The target is a bacterial GCN5-like N-acetyltransferase.

Target sequence: MVIEASGKVIGTVGYYWEHCGSNWLEAGIIIYDPDYWNGGYGTEALTLWVDYLFSSLPLARVGITTWSGNKRMMKAAEKIGMQLEGRMRKCRIVNGAYYDSIRMGVLREEWEKRTSDK

Starting nanobody, numbered sequentially along the chain: QVQLVESVGGLVQPGDSLRLSCAASGPILIIIRYAWFRQVPGKEREFVSHILSSGIIKYADSVEGRFTISRDSAKRTVYLQMNTLAPEDTAAYYCAALAMVPGGGQFIVLEESWGQGTLVTVSS

A model of the two together, with the target as the first chain:
């Protein structure tokens, strides 16, 4: 098919069921070009994705899984109100060095509170 | 595929105002950000302004106070109101968008798309 305007894919968003019967998923975002995090775009994309998941599915929470070397993802999750929920030490090997697996998450009531005004 | 179509620019006098618009179309789930850039021939493209879905707005120092970005979500359109135009504002103006779009199967991609550009000339 002919494409008249050229777009550049800079990342993806998704989720996977940790346990479908419990409505428990882990959300994901991959940004291929790390410079996009410097403009706040990664945080904005993560916010919109979490909003979409809560509005589309009967979730009590949205979680993310990342690793201790991915400080940008950890910071973005903190900025949108996620809490550290787990740190599994030395679960990942990257270039011969061990890193931790990081779990963060936010509850629906916490998410709704952050967007509502008093 | 996301397509961005800018309005027709124009030839104006110093001190005049001009409003640009850019309409987005295609299989868009969510617009993350709209942006305006401009380019003088022979120079690097420069940032003018952006508006994020959250409402956060940023301007380049050279246009702050004179230009205003806004959006109409229902029309998927971004605007740039350019006031107090000077010859230094002469450039091709491009809109850009970062959006969530279907990528096939279960994938949703983050896609950055650009308009074709529109010329604004401020005569001396």
């Amino acid at each position: 098919m002919v494409i008249e305007a050229s777009g550049k894919v800079i990342g993806t968003v998704g989720y996977y069921w940790e346990h479908c019967g419990s409505n428990w998923l882990e959300a994901g975002i991959i940004i291929y070009d790390p410079d996009y995090w410097n403009g706040g775009y990664g945080t904005e994309a993560l916010t919109l994705w979490v909003d979409y998941l809560f509005s589309s599915l009967p979730l009590a929470r949205v979680g993310i899984t990342t690793w201790s070397g991915n400080k940008r993802m950890m910071k973005a999750a903190e900025k949108i109100g996620m809490q550290l929920e787990g740190r599994m030490r030395k679960c990942r090997i990257v270039n011969g060095a061990y890193y931790d697996s990081i779990r963060m998450g936010v509850l629906r009531e916490e998410w709704e509170k952050r967007t509502s005004d008093k | 595929q996301v397509q961005l179509v800018e309005s027709v620019g124009g030839l104006v006098q110093p001190g005049d105002s001009l409003r640009l618009s850019c309409a987005a179309s295609g299989p868009i789930l969510i617009i993350i950000r709209y942006a305006w850039f401009r380019q003088v021939p022979g120079k690097e493209r420069e940032f003018v302004s952006h508006i994020l879905s959250s409402g956060i707005i940023k301007y380049a120092d050279s246009v702050e106070g004179r230009f205003t970005i806004s959006r109409d979500s229902a029309k998927r359109t971004v605007y740039l109101q350019m006031n107090t135009l000077a010859p230094e504002d002469t450039a091709a103006y491009y809109c850009a968008a970062l959006a969530m779009v279907p990528g096939g199967g279960q994938f949703i991609v983050l896609e950055e798309s650009w308009g074709q550009g529109t010329l604004v000339t401020v005569s001396s």

All structures and effects on binding described here are a computer model's best guesses, and none were measured.

The first candidate combined Ile32Tyr in the nanobody's CDR1 with Ser53Phe and Ser54His in CDR2. Predicted binding was greatly reduced, and no reliable pose emerged. Ile32 had rested on the target's helical Glu44, Ala45 and Leu48, while both serines hydrogen-bonded to Glu44. Three rings may have crowded this patch, though their effects could not be separated.

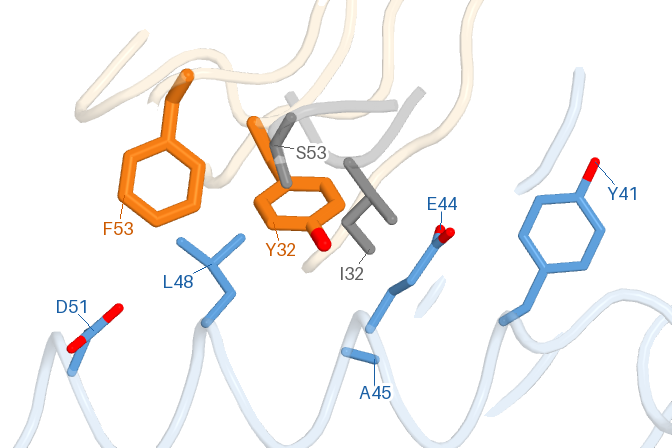
Ile32Tyr and Ser53Phe near target Glu44, Ala45 and Leu48, with old side chains in gray, new ones in orange and target residues in blue. The close-ups each come from a single predicted structure, whose polar contacts are dashed; the text follows the consensus of the predictions, so the two can differ.

Next came Ile56Ser in CDR2. Predicted binding improved, and this became the working design. Neither side chain made lasting contact with the target, so the local contacts did not explain the gain. Farther away, the binder's Ile108 picked up a backbone hydrogen bond to target Thr12.

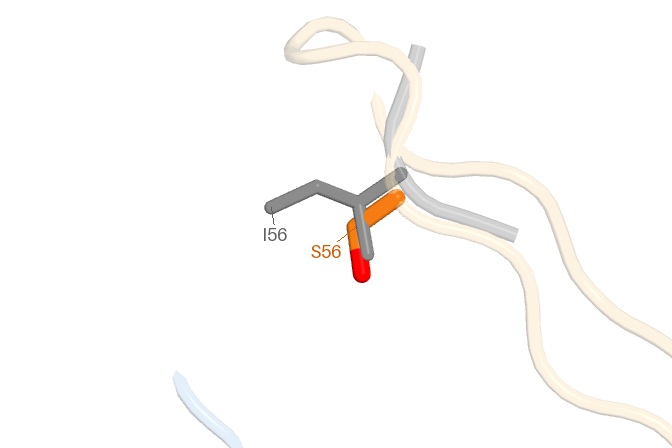
Ile56Ser, with no target residue close enough to draw.

A candidate carrying Ile30Val, Leu52Val and Ser54Thr was predicted to bind more weakly and was set aside. The shorter valines reached less of the target: position 30 lost Tyr52 and position 52 lost Tyr41. Thr54 still hydrogen-bonded to target Glu44, but the backbone bonds to it from binder positions 53 and 54 disappeared. Any of these losses could have contributed.

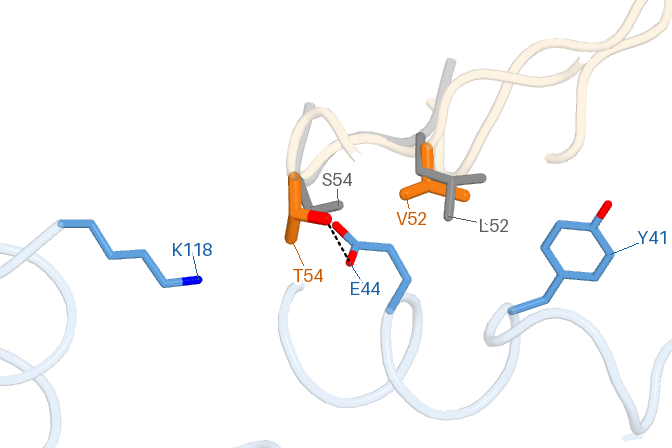
Leu52Val and Ser54Thr with target Tyr41, Glu44 and Lys118.

Met100Glu, in CDR3, sharply reduced predicted binding and left no dependable pose. The methionine had nestled among the target's Val13, Ala45 and Trp49. Burying a carboxylate in such nonpolar surroundings would cost it its water with little in return.

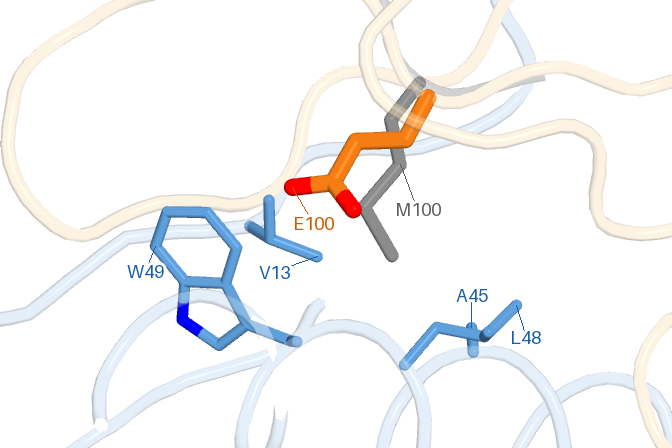
Met100Glu laid onto the earlier pose, with target Val13, Ala45, Leu48 and Trp49.

With Ile108Val, also in CDR3, predicted binding was essentially unchanged, and the working design kept isoleucine. Valine lost the hydrogen bond to target Thr12 but preserved the backbone pairing with Val13 and the packing against Val13 and Trp49. The extra methyl group of isoleucine apparently mattered little.

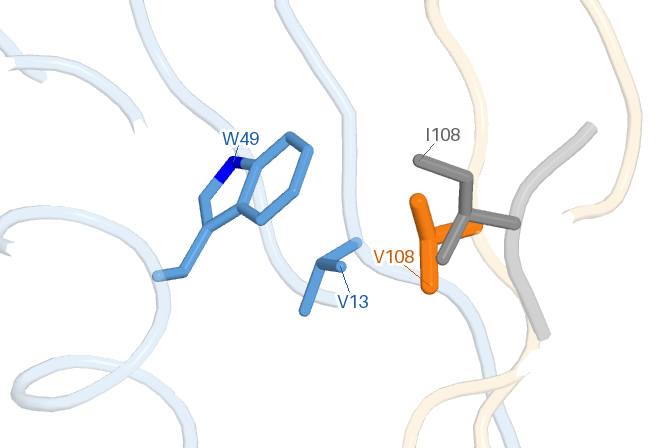
Ile108Val beside target Val13 and Trp49.

Ile108Phe, Glu111Tyr and Glu112Pro were then tried together in CDR3. The candidate was predicted to bind far more weakly and could not be placed with confidence. Glu112 had paired its backbone with target Lys8 and hydrogen-bonded to Tyr36. Proline lacks a backbone NH and bends a strand, making it a plausible cause, although it was not tested alone.

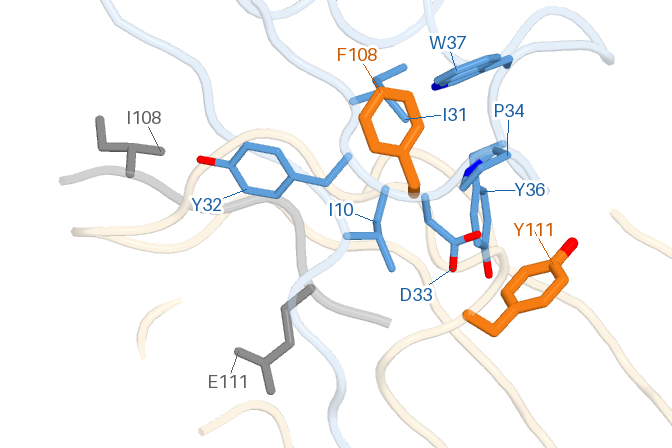
Ile108Phe and Glu111Tyr laid onto the earlier pose, with target residues including Ile10, Ile31 and Tyr36.

Another candidate joined Leu52Tyr, Leu110Thr and Ser113Glu. Predicted binding fell steeply, with no trustworthy pose. The binder's Leu52 had lain against target Tyr41 and Glu44, and Ser113 had only grazed Ser6 and Gly7. Leu110 had both packed against and paired backbones with target Ile10 and Gly11. A small polar threonine probably filled that space poorly, but the other substitutions may have shared the blame.

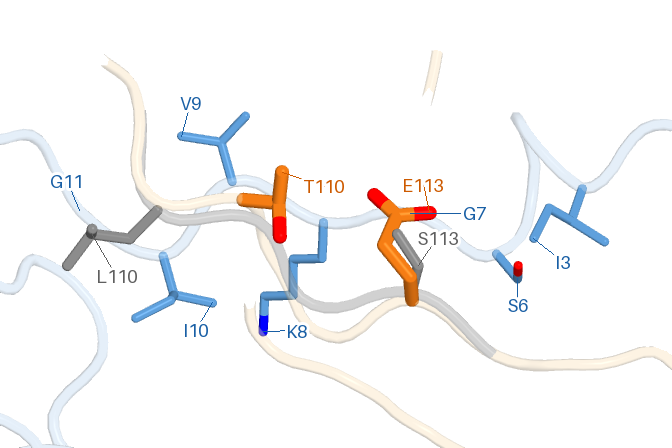
Leu110Thr and Ser113Glu laid onto the earlier pose, with target residues including Ser6, Gly7, Ile10 and Gly11.

Ser53Tyr on its own reduced predicted binding. Tyrosine kept the backbone hydrogen bond to target Glu44 and still touched Glu44 and Leu48, but the side-chain bond to Glu44 was gone. Serine's short reach seemed to put its hydroxyl where the carboxylate could use it.

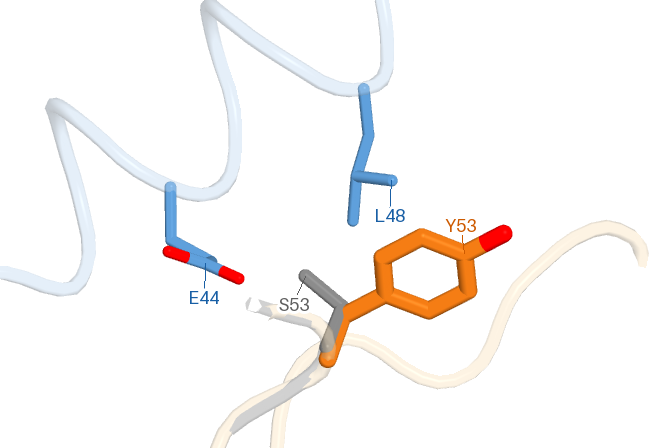
Ser53Tyr beside target Glu44 and Leu48.

The combination of Leu29Phe, Ser53Val and Met100Ile was predicted to bind much more weakly, and its pose was uncertain. Leu29 had only brushed target Tyr52. Valine removed the hydroxyl that had bonded to target Glu44, while isoleucine brought a stiffer, branched shape to methionine's pocket. No single cause could be assigned.

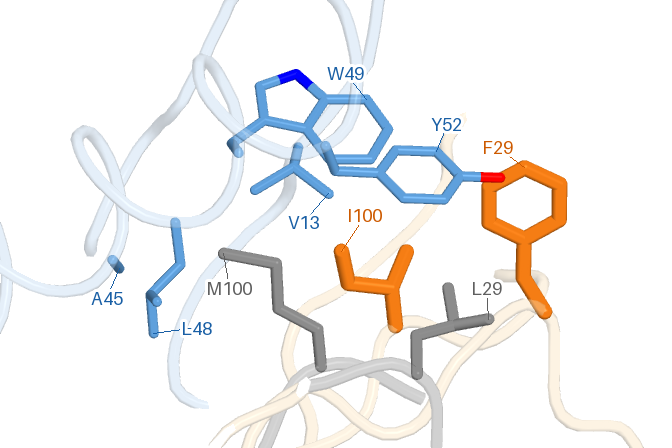
Met100Ile and Leu29Phe with target Val13, Ala45, Leu48, Trp49 and Tyr52.

For Met100Lys, predicted binding was greatly reduced, again without a credible pose. Lysine is long and flexible like methionine, but ends in a charge. The pocket formed by target Val13, Ala45 and Trp49 appeared to reject charge of either sign.

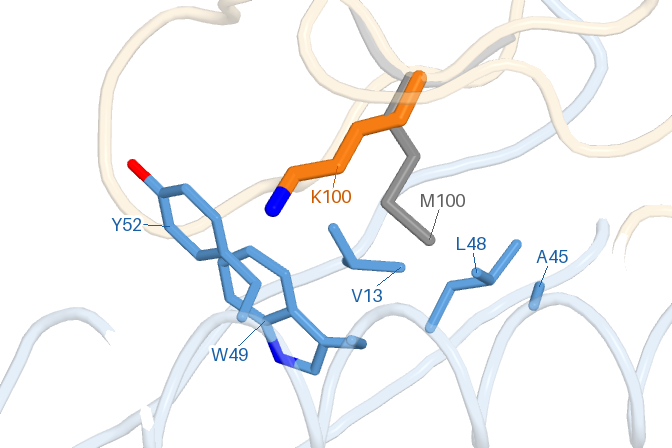
Met100Lys laid onto the earlier pose, with target Val13, Ala45, Leu48, Trp49 and Tyr52.

Leu29Asp, in CDR1, caused a large drop in predicted binding. Leucine's faint contact with target Tyr52 vanished, and elsewhere the binder's Ser53 lost Leu48 and Ile108 lost its bond to Thr12. These changes hardly explained so large an effect. A charge here may have unsettled the loop or been unwelcome near the nonpolar face of the target helix.

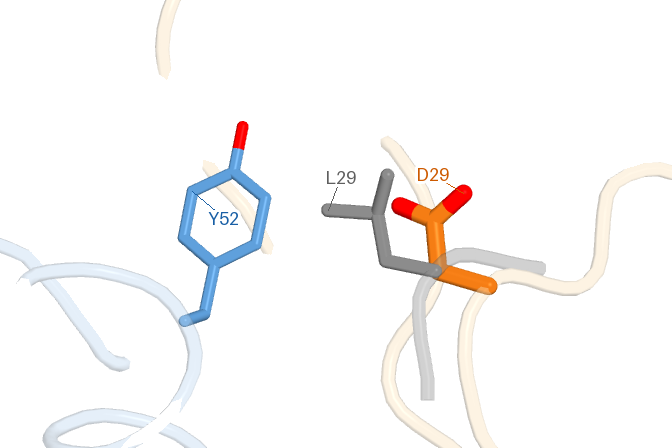
Ser53's neighbouring loop is not needed here.

Ser53Arg was predicted to bind far more weakly. Although arginine might seem a natural partner for target Glu44, it formed no salt bridge. It lost serine's hydrogen bonds to that residue and touched only Leu48. The side chain was probably too long for a partner so close by.

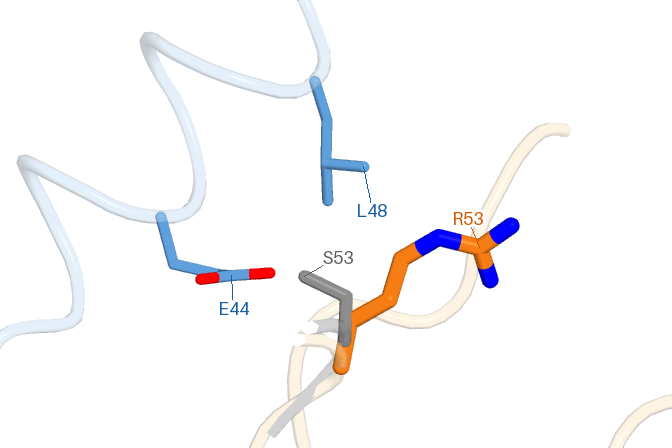
Ser53Arg with target Glu44 and Leu48.

With Glu111Tyr alone, predicted binding improved, and the substitution entered the working design. Glutamate had touched only target Gly7, whereas tyrosine lay across Gly7, Lys8 and Val9. The binder's Trp114 also gained a backbone pairing with target Ser6. A flat ring likely covered this strand better than a carboxylate could, and the result suggested that tyrosine had not been the problem in the earlier proline-containing candidate.

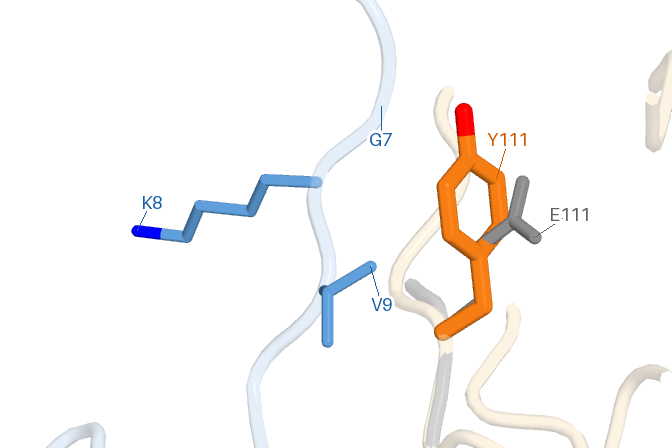
Glu111Tyr with target Gly7, Lys8 and Val9.

Ile30Phe, Met100Trp and Glu112Met together reduced predicted binding severely and yielded no convincing pose. Ile30 had touched target Leu48, and Met100 had sat among Val13, Ala45, Leu48 and Trp49, where tryptophan may have been too bulky. Methionine at 112 removed a negative charge near target Asp33, but also the carboxylate that had bonded to Tyr36. The individual effects remained unresolved.

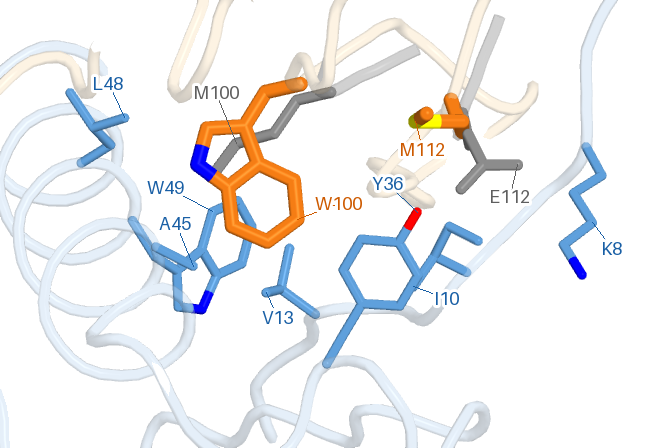
Glu112Met and Met100Trp with target residues including Lys8, Tyr36, Val13 and Trp49.

The next candidate carried Leu29Val, Ile30Gly and Ile108Phe. It was predicted to bind more tightly, and all three were carried into the working design. Val29 settled against target Tyr52, while Gly30 kept only a trace of contact with Leu48. Phe108 held the backbone pairing with target Val13 and packed against Trp49 and Tyr52. The binder's Gln106 gained backbone pairing with target Tyr15, although Trp114 lost its own with Ser6. Removing the side chain at 30 may have made room for new packing around Tyr52, but the credit belonged to the set.

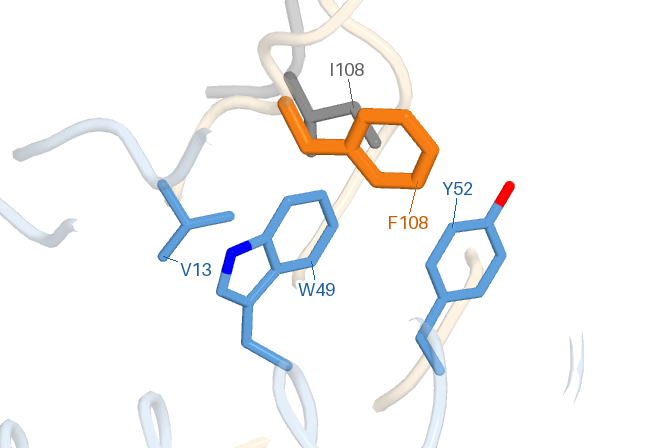
Ile108Phe with target Val13, Trp49 and Tyr52.

Met100Leu left predicted binding about the same, so methionine stayed. Leucine lost contact with target Ala45 but still met Val13, Leu48 and Trp49. A nonpolar side chain of similar size seemed to be enough for this pocket.

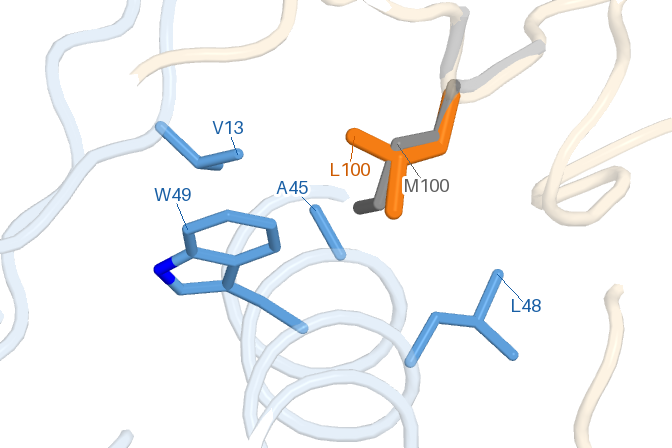
Met100Leu among target Val13, Ala45, Leu48 and Trp49.

After Ile32Trp, predicted binding was much reduced. Tryptophan kept isoleucine's contacts with target Glu44, Ala45 and Leu48 and added Tyr41, but the pose shifted and the binder's Met100 lost Ala45. The large ring probably pushed the partners out of their fit, despite touching more of the target.

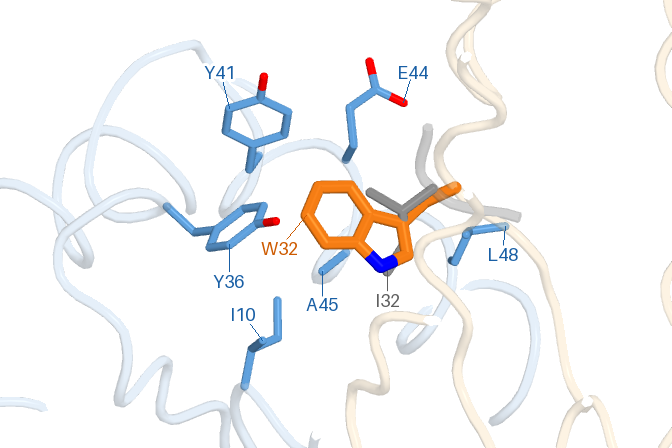
Ile32Trp with target residues including Tyr41, Glu44, Ala45 and Leu48.

Met100Gln was also predicted to bind far more weakly, with no reliable pose. Glutamine is uncharged and close to methionine in size, but its amide needs hydrogen-bond partners. Polarity alone, even without charge, therefore appeared costly among target Val13, Ala45, Leu48 and Trp49.

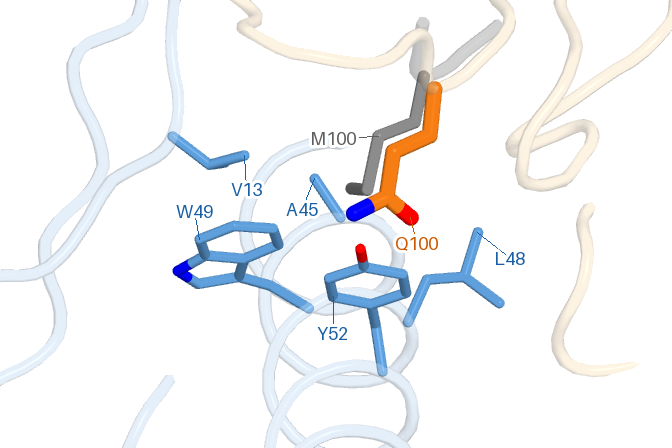
Met100Gln laid onto the earlier pose, with target Val13, Ala45, Leu48, Trp49 and Tyr52.

The best design overall carried Leu29Val, Ile30Gly, Ile56Ser, Ile108Phe and Glu111Tyr. It had a confidently modelled interface and was predicted to bind far more tightly than the starting nanobody.

Final sequence: QVQLVESVGGLVQPGDSLRLSCAASGPIVGIIRYAWFRQVPGKEREFVSHILSSGSIKYADSVEGRFTISRDSAKRTVYLQMNTLAPEDTAAYYCAALAMVPGGGQFFVLYESWGQGTLVTVSS

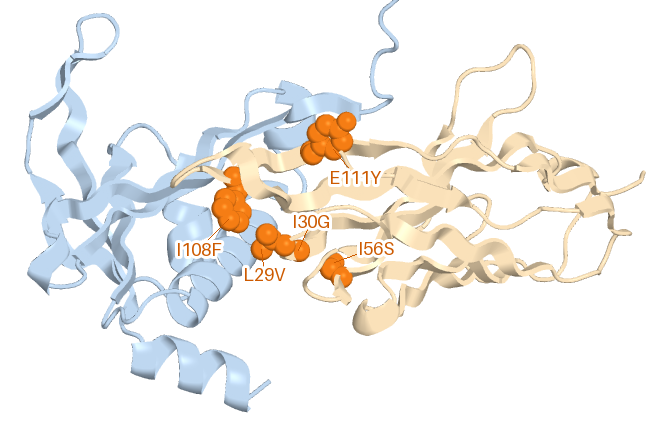
The final complex, with the target in pale blue, the binder in pale orange and side chains that differ from the start as orange spheres.

Against this target, the predictions favor a CDR3 that runs along the exposed strand, with binder positions 106, 108, 110 and 112 pairing backbones with target Tyr15, Val13, Ile10 and Gly11, and Lys8. They favor tyrosine at 111 to cover the strand and a nonpolar residue at 108 against Trp49. Leu110 and Glu112 look worth keeping, and proline worth avoiding, though those positions were only changed in combinations. Position 100 calls for a medium-sized nonpolar side chain, methionine or leucine, between the target's strand and helix.

Along that helix, the predictions favor a compact hydrophobic residue such as isoleucine at binder position 32 and serine at 53, which joins Ser54 in hydrogen-bonding to target Glu44. The binder's Arg33 and Leu52 cover target Tyr41, while Val29, Gly30 and Phe108 work as a set near target Tyr52. Serine is preferred to isoleucine at 56, away from the interface. The clearest things to avoid are polar or charged side chains at 100, aspartate at 29, and bulky residues at 32 or 53.